Mutating an antibody Fv against a HigB family toxin

The target is a type II toxin-antitoxin system HigB family toxin from Cyanophyceae: MLLWYERTTENDFAGLTEVRQVFPSTDGVGNFVVFNIGGNKYRLITYIDWAAQFVFIRAVLTHAEYDKEAWKNDDWYQSS

The starting Fv, numbered sequentially along each chain: VH: EVQLVESGGGLVQPGGSLRLSCAASGFTLSLYQMHWVRQSPGKGLEWVARIVPLFGVTRYADSVKGRFTISADTSKNTAYLQMNSLRAEDTAIYYCSRGKGTAQAALDYWGQGTLVTVSS VL: DIQMTQSPILLSASVGDRVTITCRASQDVRRSVAWYQQRTNGSPRLLIYSASFLQSGVPSRFSGSRSGTDFTLTISSLQPEDEADYYCQQDRSSPLTFGAGTKVEIK

A model of the two together, with the target as the first chain:
Amino acid sequence: MLLWYERTTENDFAGLTEVRQVFPSTDGVGNFVVFNIGGNKYRLITYIDWAAQFVFIRAVLTHAEYDKEAWKNDDWYQSS
Amino acid sequence: EVQLVESGGGLVQPGGSLRLSCAASGFTLSLYQMHWVRQSPGKGLEWVARIVPLFGVTRYADSVKGRFTISADTSKNTAYLQMNSLRAEDTAIYYCSRGKGTAQAALDYWGQGTLVTVSS
Amino acid sequence: DIQMTQSPILLSASVGDRVTITCRASQDVRRSVAWYQQRTNGSPRLLIYSASFLQSGVPSRFSGSRSGTDFTLTISSLQPEDEADYYCQQDRSSPLTFGAGTKVEIK
Repeated sequence: MLLWYERTTENDFAGLTEVRQVFPSTDGVGNFVVFNIGGNKYRLITYIDWAAQFVFIRAVLTHAEYDKEAWKNDDWYQSS
Repeated sequence: EVQLVESGGGLVQPGGSLRLSCAASGFTLSLYQMHWVRQSPGKGLEWVARIVPLFGVTRYADSVKGRFTISADTSKNTAYLQMNSLRAEDTAIYYCSRGKGTAQAALDYWGQGTLVTVSS
Repeated sequence: DIQMTQSPILLSASVGDRVTITCRASQDVRRSVAWYQQRTNGSPRLLIYSASFLQSGVPSRFSGSRSGTDFTLTISSLQPEDEADYYCQQDRSSPLTFGAGTKVEIK
């Protein structure tokens, strides 16, 4: 948890490629960026506004909760 | 709707203590940065403290370190500022505010403010 | 600490005027600058974040720009309700710091 916060505040990421250099297991799912944290115990569901350099945490989920895909019902989510 | 409501301000003598509360509604407080910012005629807007509850991060202005403690109770969706060893220069309107992103501190919602007066 | 030097301190203008407020950071803050409006007896209100992005619900006459460490808030056509204090703020480095403010008065 704290390591993700520290690395995220230290870096300006232009896109998912740059994020993966710091967090190799990161997934893009639609317009969301999904991080594995806590040794893969949790999924951090985020939206990143790349132009504004803002990271918004939408949910923190267990693997089981993530697999249910209820987080895709978020008003911010777009499957494009 | 996002709302922030401060409470707990008042008149206190130097050396005294107060606890401010910031009740949040319309969002999950633990997913955001929460801030206290104070305003006085002599110093304008002055950032006081922030908490990022999800990550257990707290930060303080040098002027309040060791005297003030920011905290959050995520079950009550409420942030707090414990102010100890108050001084006359702590007199201000205290606002709570929310950071727009988790890692950034553009402050997109502000409460109405609560007045703290430190005077003998 | 990063200092945000704001100018002018006081600006008097007429309705319809183009108003420009500037803010200089004492060191590189990237795009991490926000602008706030505070009307008399009101709380601060976010206008611009990340130097140039308009906050939702803010009129399009407000805009922000960056040139290096110089940041500008512009009101393209001043309205009576824009009479307020305006503050810049950096959020690149702790502690967060604000400019001293600019009072905008209607003539």

All structures and binding effects described here are predicted by computation, not measured.

Q: Round 1 combines heavy-chain p.Phe55Tyr with light-chain p.Tyr49Gln. Phe55, in CDR-H2, contacts target Met1, Trp4, Tyr5 and Ile57, while framework Tyr49 rests against target Ala52 and Phe54. What happens?

A: The variant is far less likely to bind, by the model, and has no reliable placement. Burying a hydroxyl or losing an aromatic ring could each be costly, but their effects cannot be separated.

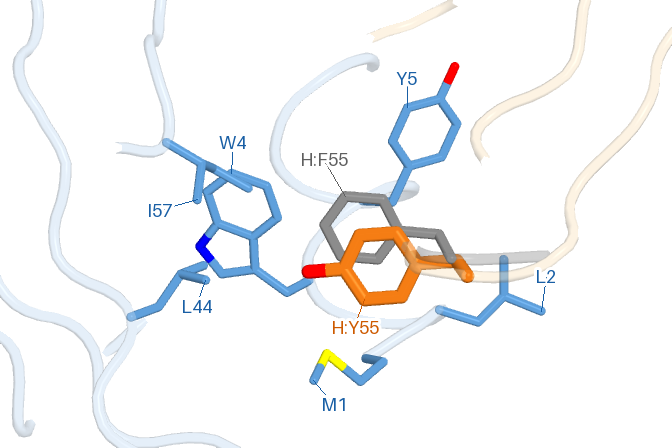
Heavy-chain p.Phe55Tyr (old side chain gray, new orange) is laid onto the earlier pose near target Met1, Trp4, Tyr5 and Ile57 (blue). Dashes in these pictures mark polar contacts in a single prediction; only those that persist from model to model count as bonds in the text.

Q: Light-chain Ser50, in CDR-L2, touches target Ala52 and hydrogen-bonds to its backbone. How does p.Ser50Met fare in round 2?

A: It is predicted to be strongly deleterious. Methionine contacts target Ala52 and Phe54 but forfeits the hydrogen bond, suggesting that a small polar group matters more here than added surface.

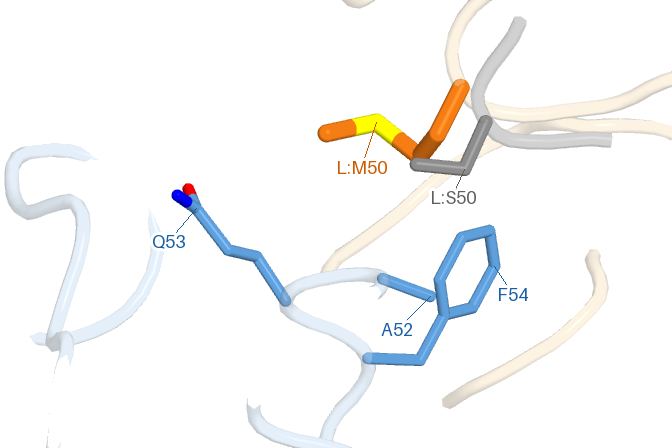
Light-chain p.Ser50Met is shown with target Ala52, Gln53 and Phe54.

Q: Heavy-chain Leu31, in CDR-H1, only grazes target Ile57, Arg58 and Val60. What does p.Leu31Tyr do in round 3?

A: It is predicted to be neutral and is not kept. Tyrosine lies against target Ile57, Ala59 and Val60 and hydrogen-bonds to the Val60 backbone. The contacts do not explain the lack of gain.

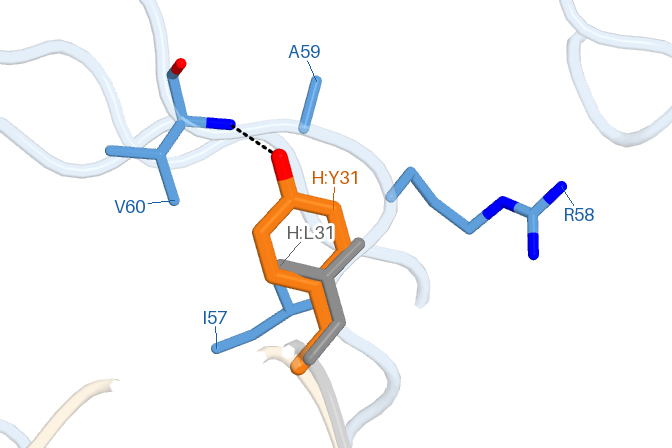
Heavy-chain p.Leu31Tyr is shown with target Ile57 through Val60.

Q: Round 4 joins heavy-chain p.Gly101Arg to light-chain p.Tyr49Ser and p.Ser50Asp. Gly101, in CDR-H3, skims target Phe54, Val55 and Phe56; the light-chain pair meets target Ala52, with Tyr49 also on Phe54. What follows?

A: The calculation heavily disfavors the combination and finds no dependable pose. Crowding from arginine, loss of the ring, or an acid facing a backbone carbonyl might be responsible.

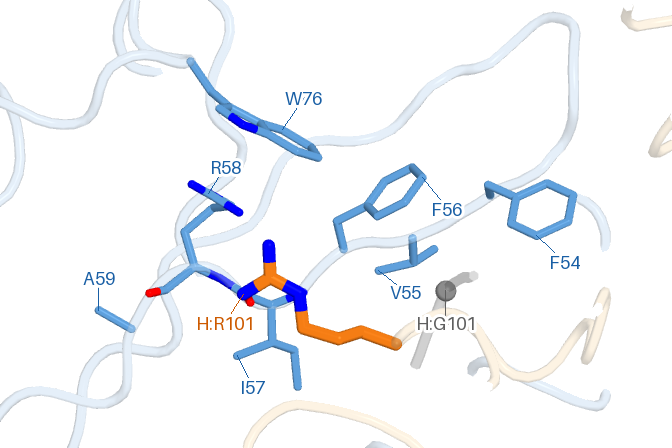
Heavy-chain p.Gly101Arg is laid onto the earlier pose beside target Phe54, Val55 and Phe56.

Q: Round 5 makes heavy-chain p.Phe55Leu with light-chain p.Arg31Lys and p.Tyr49Asp. Phe55 and Tyr49 hold their round 1 contacts, and Arg31, in CDR-L1, brushes target Ala51. What is the effect?

A: This set is expected to reduce affinity sharply, and its position is uncertain. Two aromatic rings leave the interface together, a plausible cause, though no mutation is isolated.

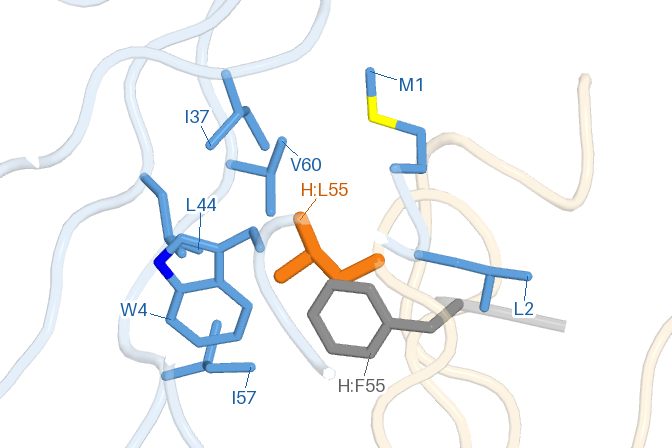
Heavy-chain p.Phe55Leu is shown with target Met1, Trp4 and Ile57.

Q: Heavy-chain Leu54, in CDR-H2, nestles against target Met1, Ile57 and Val60. What comes of p.Leu54Arg in round 6?

A: It is predicted to be severely damaging, with no trustworthy pose. This nonpolar patch probably cannot compensate for burying a charge.

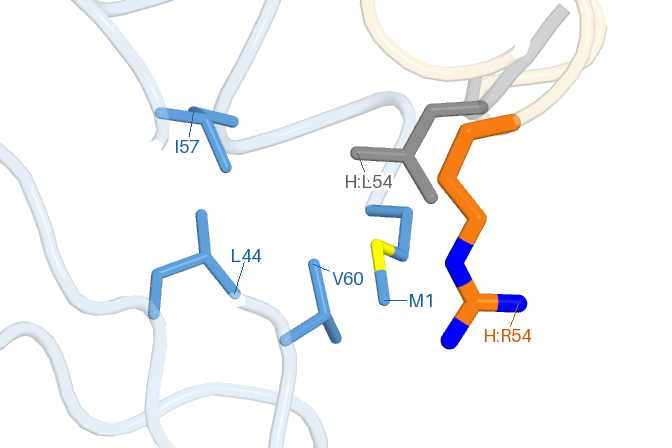
Heavy-chain p.Leu54Arg is shown with target Met1, Ile57 and Val60.

Q: Round 7 tries light-chain p.Ser50Val, at the serine bonded to the target Ala52 backbone. How does it compare?

A: The calculation disfavors it. Valine touches target Ala52 and Phe54 without the hydrogen bond, and heavy-chain Gln104 and Ala106 also lose contacts. As with methionine, the missing hydroxyl is a likely cause, so the starting Fv remains the best design so far.

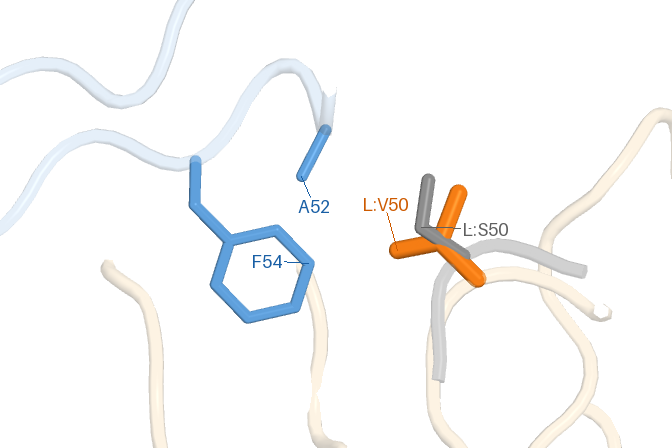
Light-chain p.Ser50Val is shown with target Ala52 and Phe54.

Q: Heavy-chain Thr102, in CDR-H3, pairs backbone to backbone with target Val55, touches target Ile57 and hydrogen-bonds to its backbone. What does round 8's p.Thr102Val do?

A: It is expected to enhance affinity and gives the best design so far. Valine keeps the backbone pairing, drops the bond to Ile57 and packs against target Trp4, Val55 and Ile57. These hydrophobic surroundings apparently suit a methyl better than a hydroxyl.

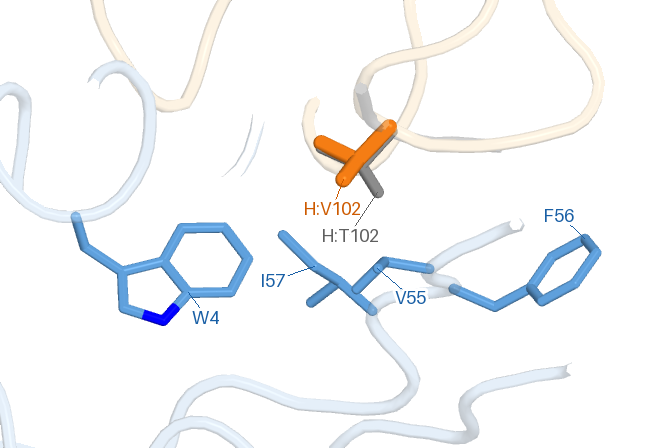
Heavy-chain p.Thr102Val is shown with target Trp4, Val55 and Ile57.

Q: Round 9 makes heavy-chain p.Phe55Ile, where the ring meets target Met1, Trp4, Tyr5 and Ile57. What results?

A: Binding becomes less likely, by the model. Isoleucine contacts target Met1, Leu2 and Tyr5 but loses Trp4 and Ile57. Hydrophobicity alone seems insufficient without the ring's reach.

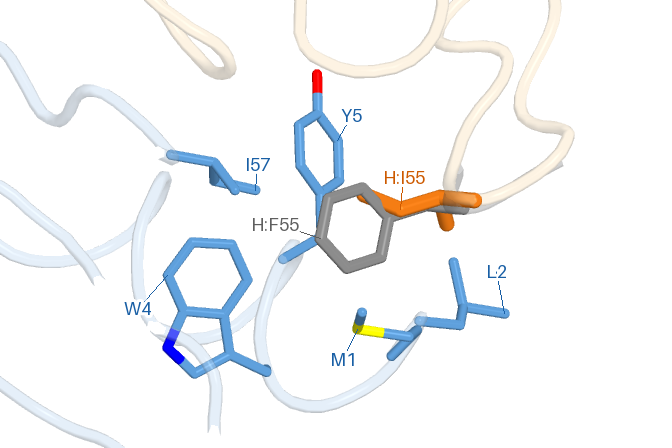
Heavy-chain p.Phe55Ile is shown with target Met1, Leu2, Trp4, Tyr5 and Ile57.

Q: Round 10 pairs heavy-chain p.Leu31Tyr with p.Lys100Arg. Leu31 lightly touches target Ile57, Arg58 and Val60, while Lys100, in CDR-H3, lies along target Phe54 and Phe56. How does the pair do?

A: It is predicted to be beneficial, and both mutations carry forward. Tyr31 covers target Ile57 through Val60, while Arg100 keeps both phenylalanine contacts and adds a salt bridge to target Asp49. Tyrosine's earlier neutrality points toward arginine, but arginine is not tested alone.

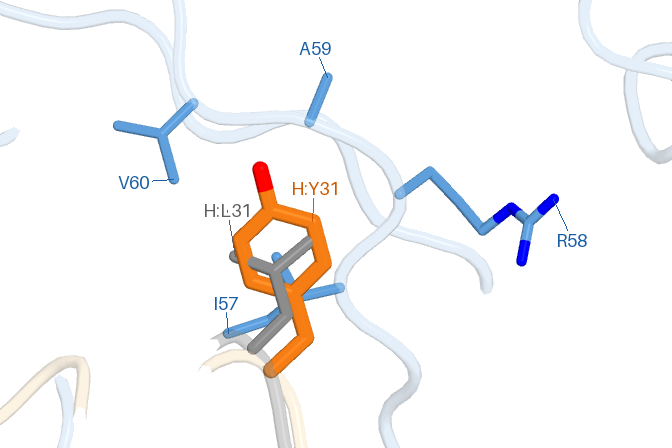
Heavy-chain p.Leu31Tyr is shown with target Ile57, Arg58, Ala59 and Val60.

Q: Round 11 combines heavy-chain p.Gln33Lys and p.Ala103Phe with light-chain p.Tyr49Ala. Gln33, in CDR-H1, hydrogen-bonds to target Tyr5; Ala103, in CDR-H3, grazes target Tyr5, Thr9 and Val55; Tyr49 contacts target Ala52 and Phe54. What happens?

A: A large drop in affinity is expected. Phe103 spreads over target Trp4, Tyr5, Thr8, Thr9 and Val55, but Lys33 loses the hydrogen bond and Ala49 retains only Phe54. Heavy-chain Val102 and Ala106 shed contacts too. These losses may outweigh the new packing, or the ring itself may crowd the loop.

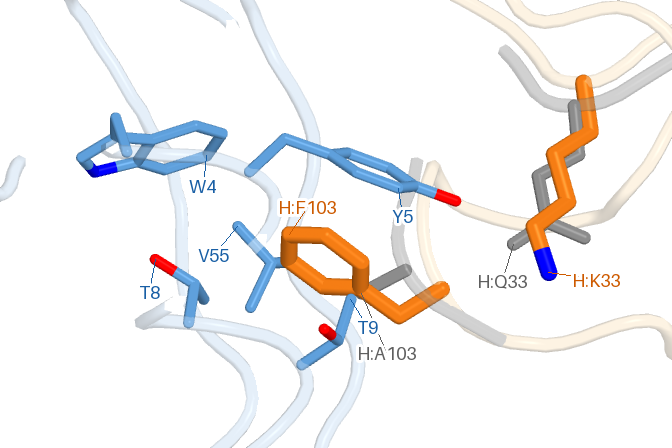
Heavy-chain p.Ala103Phe and p.Gln33Lys are shown with target Trp4, Tyr5, Thr8, Thr9 and Val55.

Q: Round 12 makes heavy-chain p.Ala103Thr, at that same alanine near target Tyr5, Thr9 and Val55. What is the outcome?

A: The calculation favors it, and it joins the best design so far. Threonine settles against target Thr9 and Val55, probably filling a small gap between helix and strand.

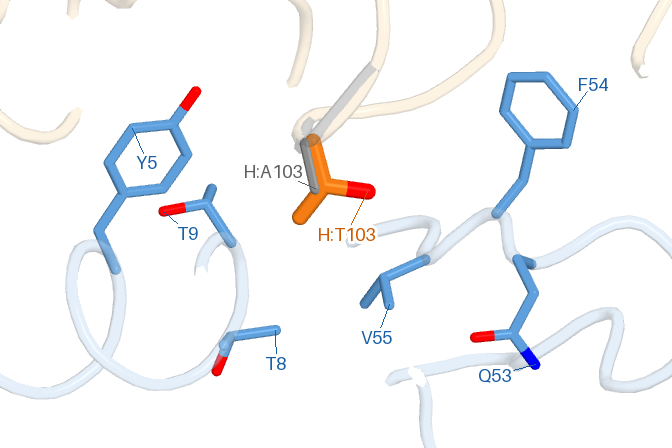
Heavy-chain p.Ala103Thr is shown with target Tyr5, Thr9 and Val55.

Q: Round 13 brings heavy-chain p.Met34Ile, p.Thr58Ile and p.Gln104Arg. Met34 (CDR-H1) and Thr58 (CDR-H2) make no lasting target contact; Gln104 (CDR-H3) touches target Phe54 and hydrogen-bonds to the target Gln53 backbone. What follows?

A: The trio is predicted to be advantageous and is kept. Arg104 preserves those contacts and also bonds to the target Ala52 backbone, plausibly through its greater reach and extra hydrogen-bond donors. Neither isoleucine engages the target steadily, but they could act indirectly, so credit stays with the set.

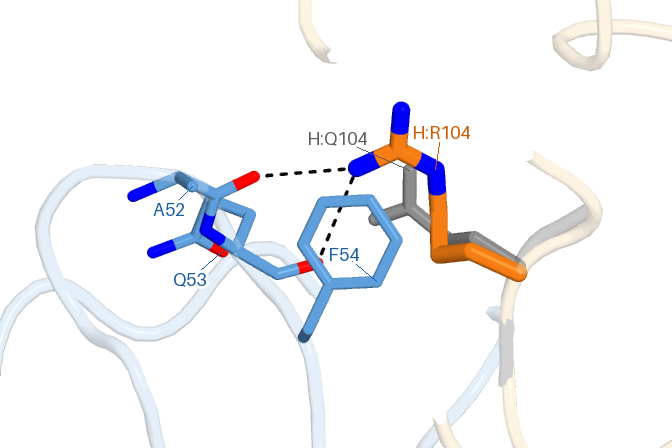
Heavy-chain p.Gln104Arg is shown with target Ala52, Gln53 and Phe54.

Q: Round 14 couples heavy-chain p.Leu54Ile with p.Gly101Arg. Leu54 sits against target Met1, Ile57 and Val60, and Gly101 skims target Val55 and Phe56. How does this fare?

A: The variant is much less likely to bind, by the model, and cannot be placed reliably. As in round 4, arginine may lack room beside the target strand, although isoleucine's different branching could also matter.

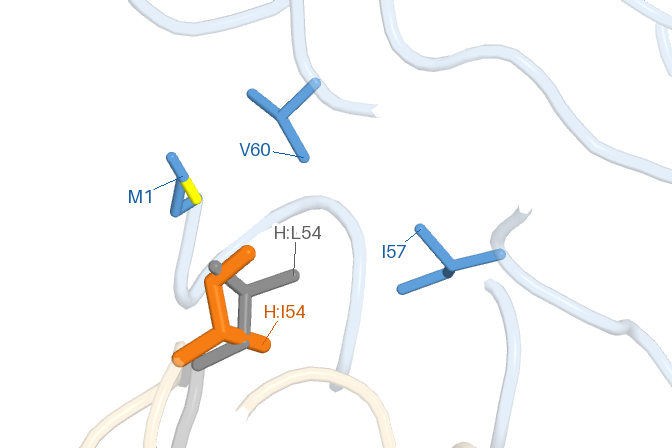
Heavy-chain p.Leu54Ile is shown with target Met1, Ile57 and Val60.

Q: Heavy-chain Arg100 forms a salt bridge with target Asp49 and lies on target Phe54 and Phe56. What does p.Arg100Gln do in round 15?

A: It is predicted to be deleterious. Glutamine keeps both ring contacts but loses the salt bridge, and contacts shift at heavy-chain Val102 and Thr103. A positive charge that reaches Asp49 appears valuable.

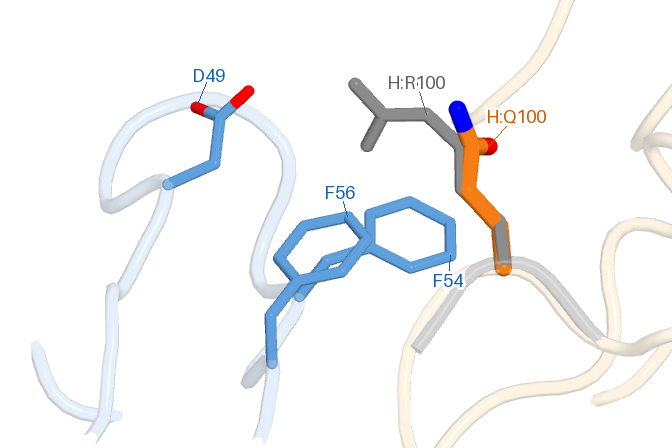
Heavy-chain p.Arg100Gln is shown with target Asp49, Phe54 and Phe56.

Q: Light-chain Phe53, in CDR-L2, covers target Ala51 and Ala52. What comes of p.Phe53Val in round 16?

A: This mutation is expected to reduce affinity. Valine makes no stable target contact, probably being too short, and heavy-chain Phe55 also loses touch with target Ile57.

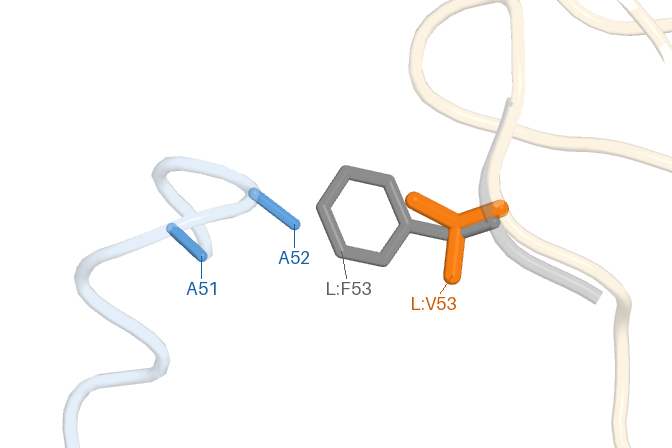
Light-chain p.Phe53Val is shown with target Ala51 and Ala52.

The best design overall comes from round 13 and carries heavy-chain p.Leu31Tyr, p.Met34Ile, p.Thr58Ile, p.Lys100Arg, p.Thr102Val, p.Ala103Thr and p.Gln104Arg. It is far more likely to bind than the start, by the model, and has a confidently predicted interface: VH: EVQLVESGGGLVQPGGSLRLSCAASGFTLSYYQIHWVRQSPGKGLEWVARIVPLFGVIRYADSVKGRFTISADTSKNTAYLQMNSLRAEDTAIYYCSRGRGVTRAALDYWGQGTLVTVSS VL: DIQMTQSPILLSASVGDRVTITCRASQDVRRSVAWYQQRTNGSPRLLIYSASFLQSGVPSRFSGSRSGTDFTLTISSLQPEDEADYYCQQDRSSPLTFGAGTKVEIK

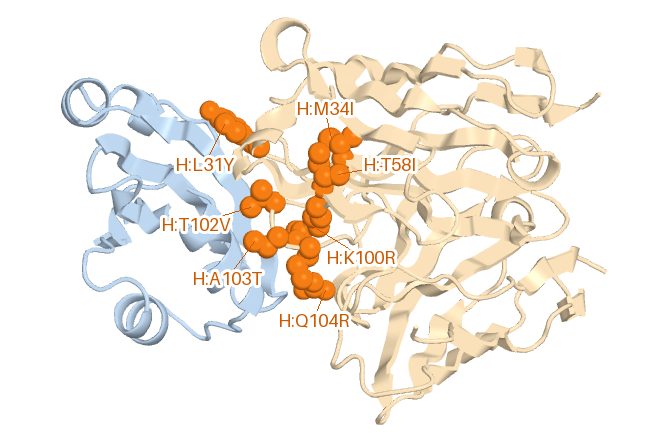
The final complex shows the target in pale blue, the binder in pale orange and the changed side chains as orange spheres.

Against this target, the predictions favor nonpolar packing around Met1, Trp4, Tyr5, Ile57 and Val60, supplied by heavy-chain Leu54, Phe55 and Val102. Val102 also pairs with the target Val55 backbone, and a modest threonine at heavy-chain 103 fits beside target Thr9. Heavy-chain Arg100 offers both a long surface for target Phe54 and Phe56 and a charge for target Asp49. Around target Ala51 and Ala52, the predictions favor an aromatic ring at light-chain 53 and a small hydrogen-bonding serine at light-chain 50, with heavy-chain Arg104 bonding to the nearby backbone in the favored combination.

They argue against arginine at heavy-chain 54, an uncharged glutamine at heavy-chain 100, smaller aliphatic replacements for heavy-chain Phe55 or light-chain Phe53, and nonpolar replacements for light-chain Ser50. Keeping heavy-chain Gly101 and light-chain Tyr49 also looks prudent: every variant that changes either is strongly disfavored by the calculation, though neither is changed alone.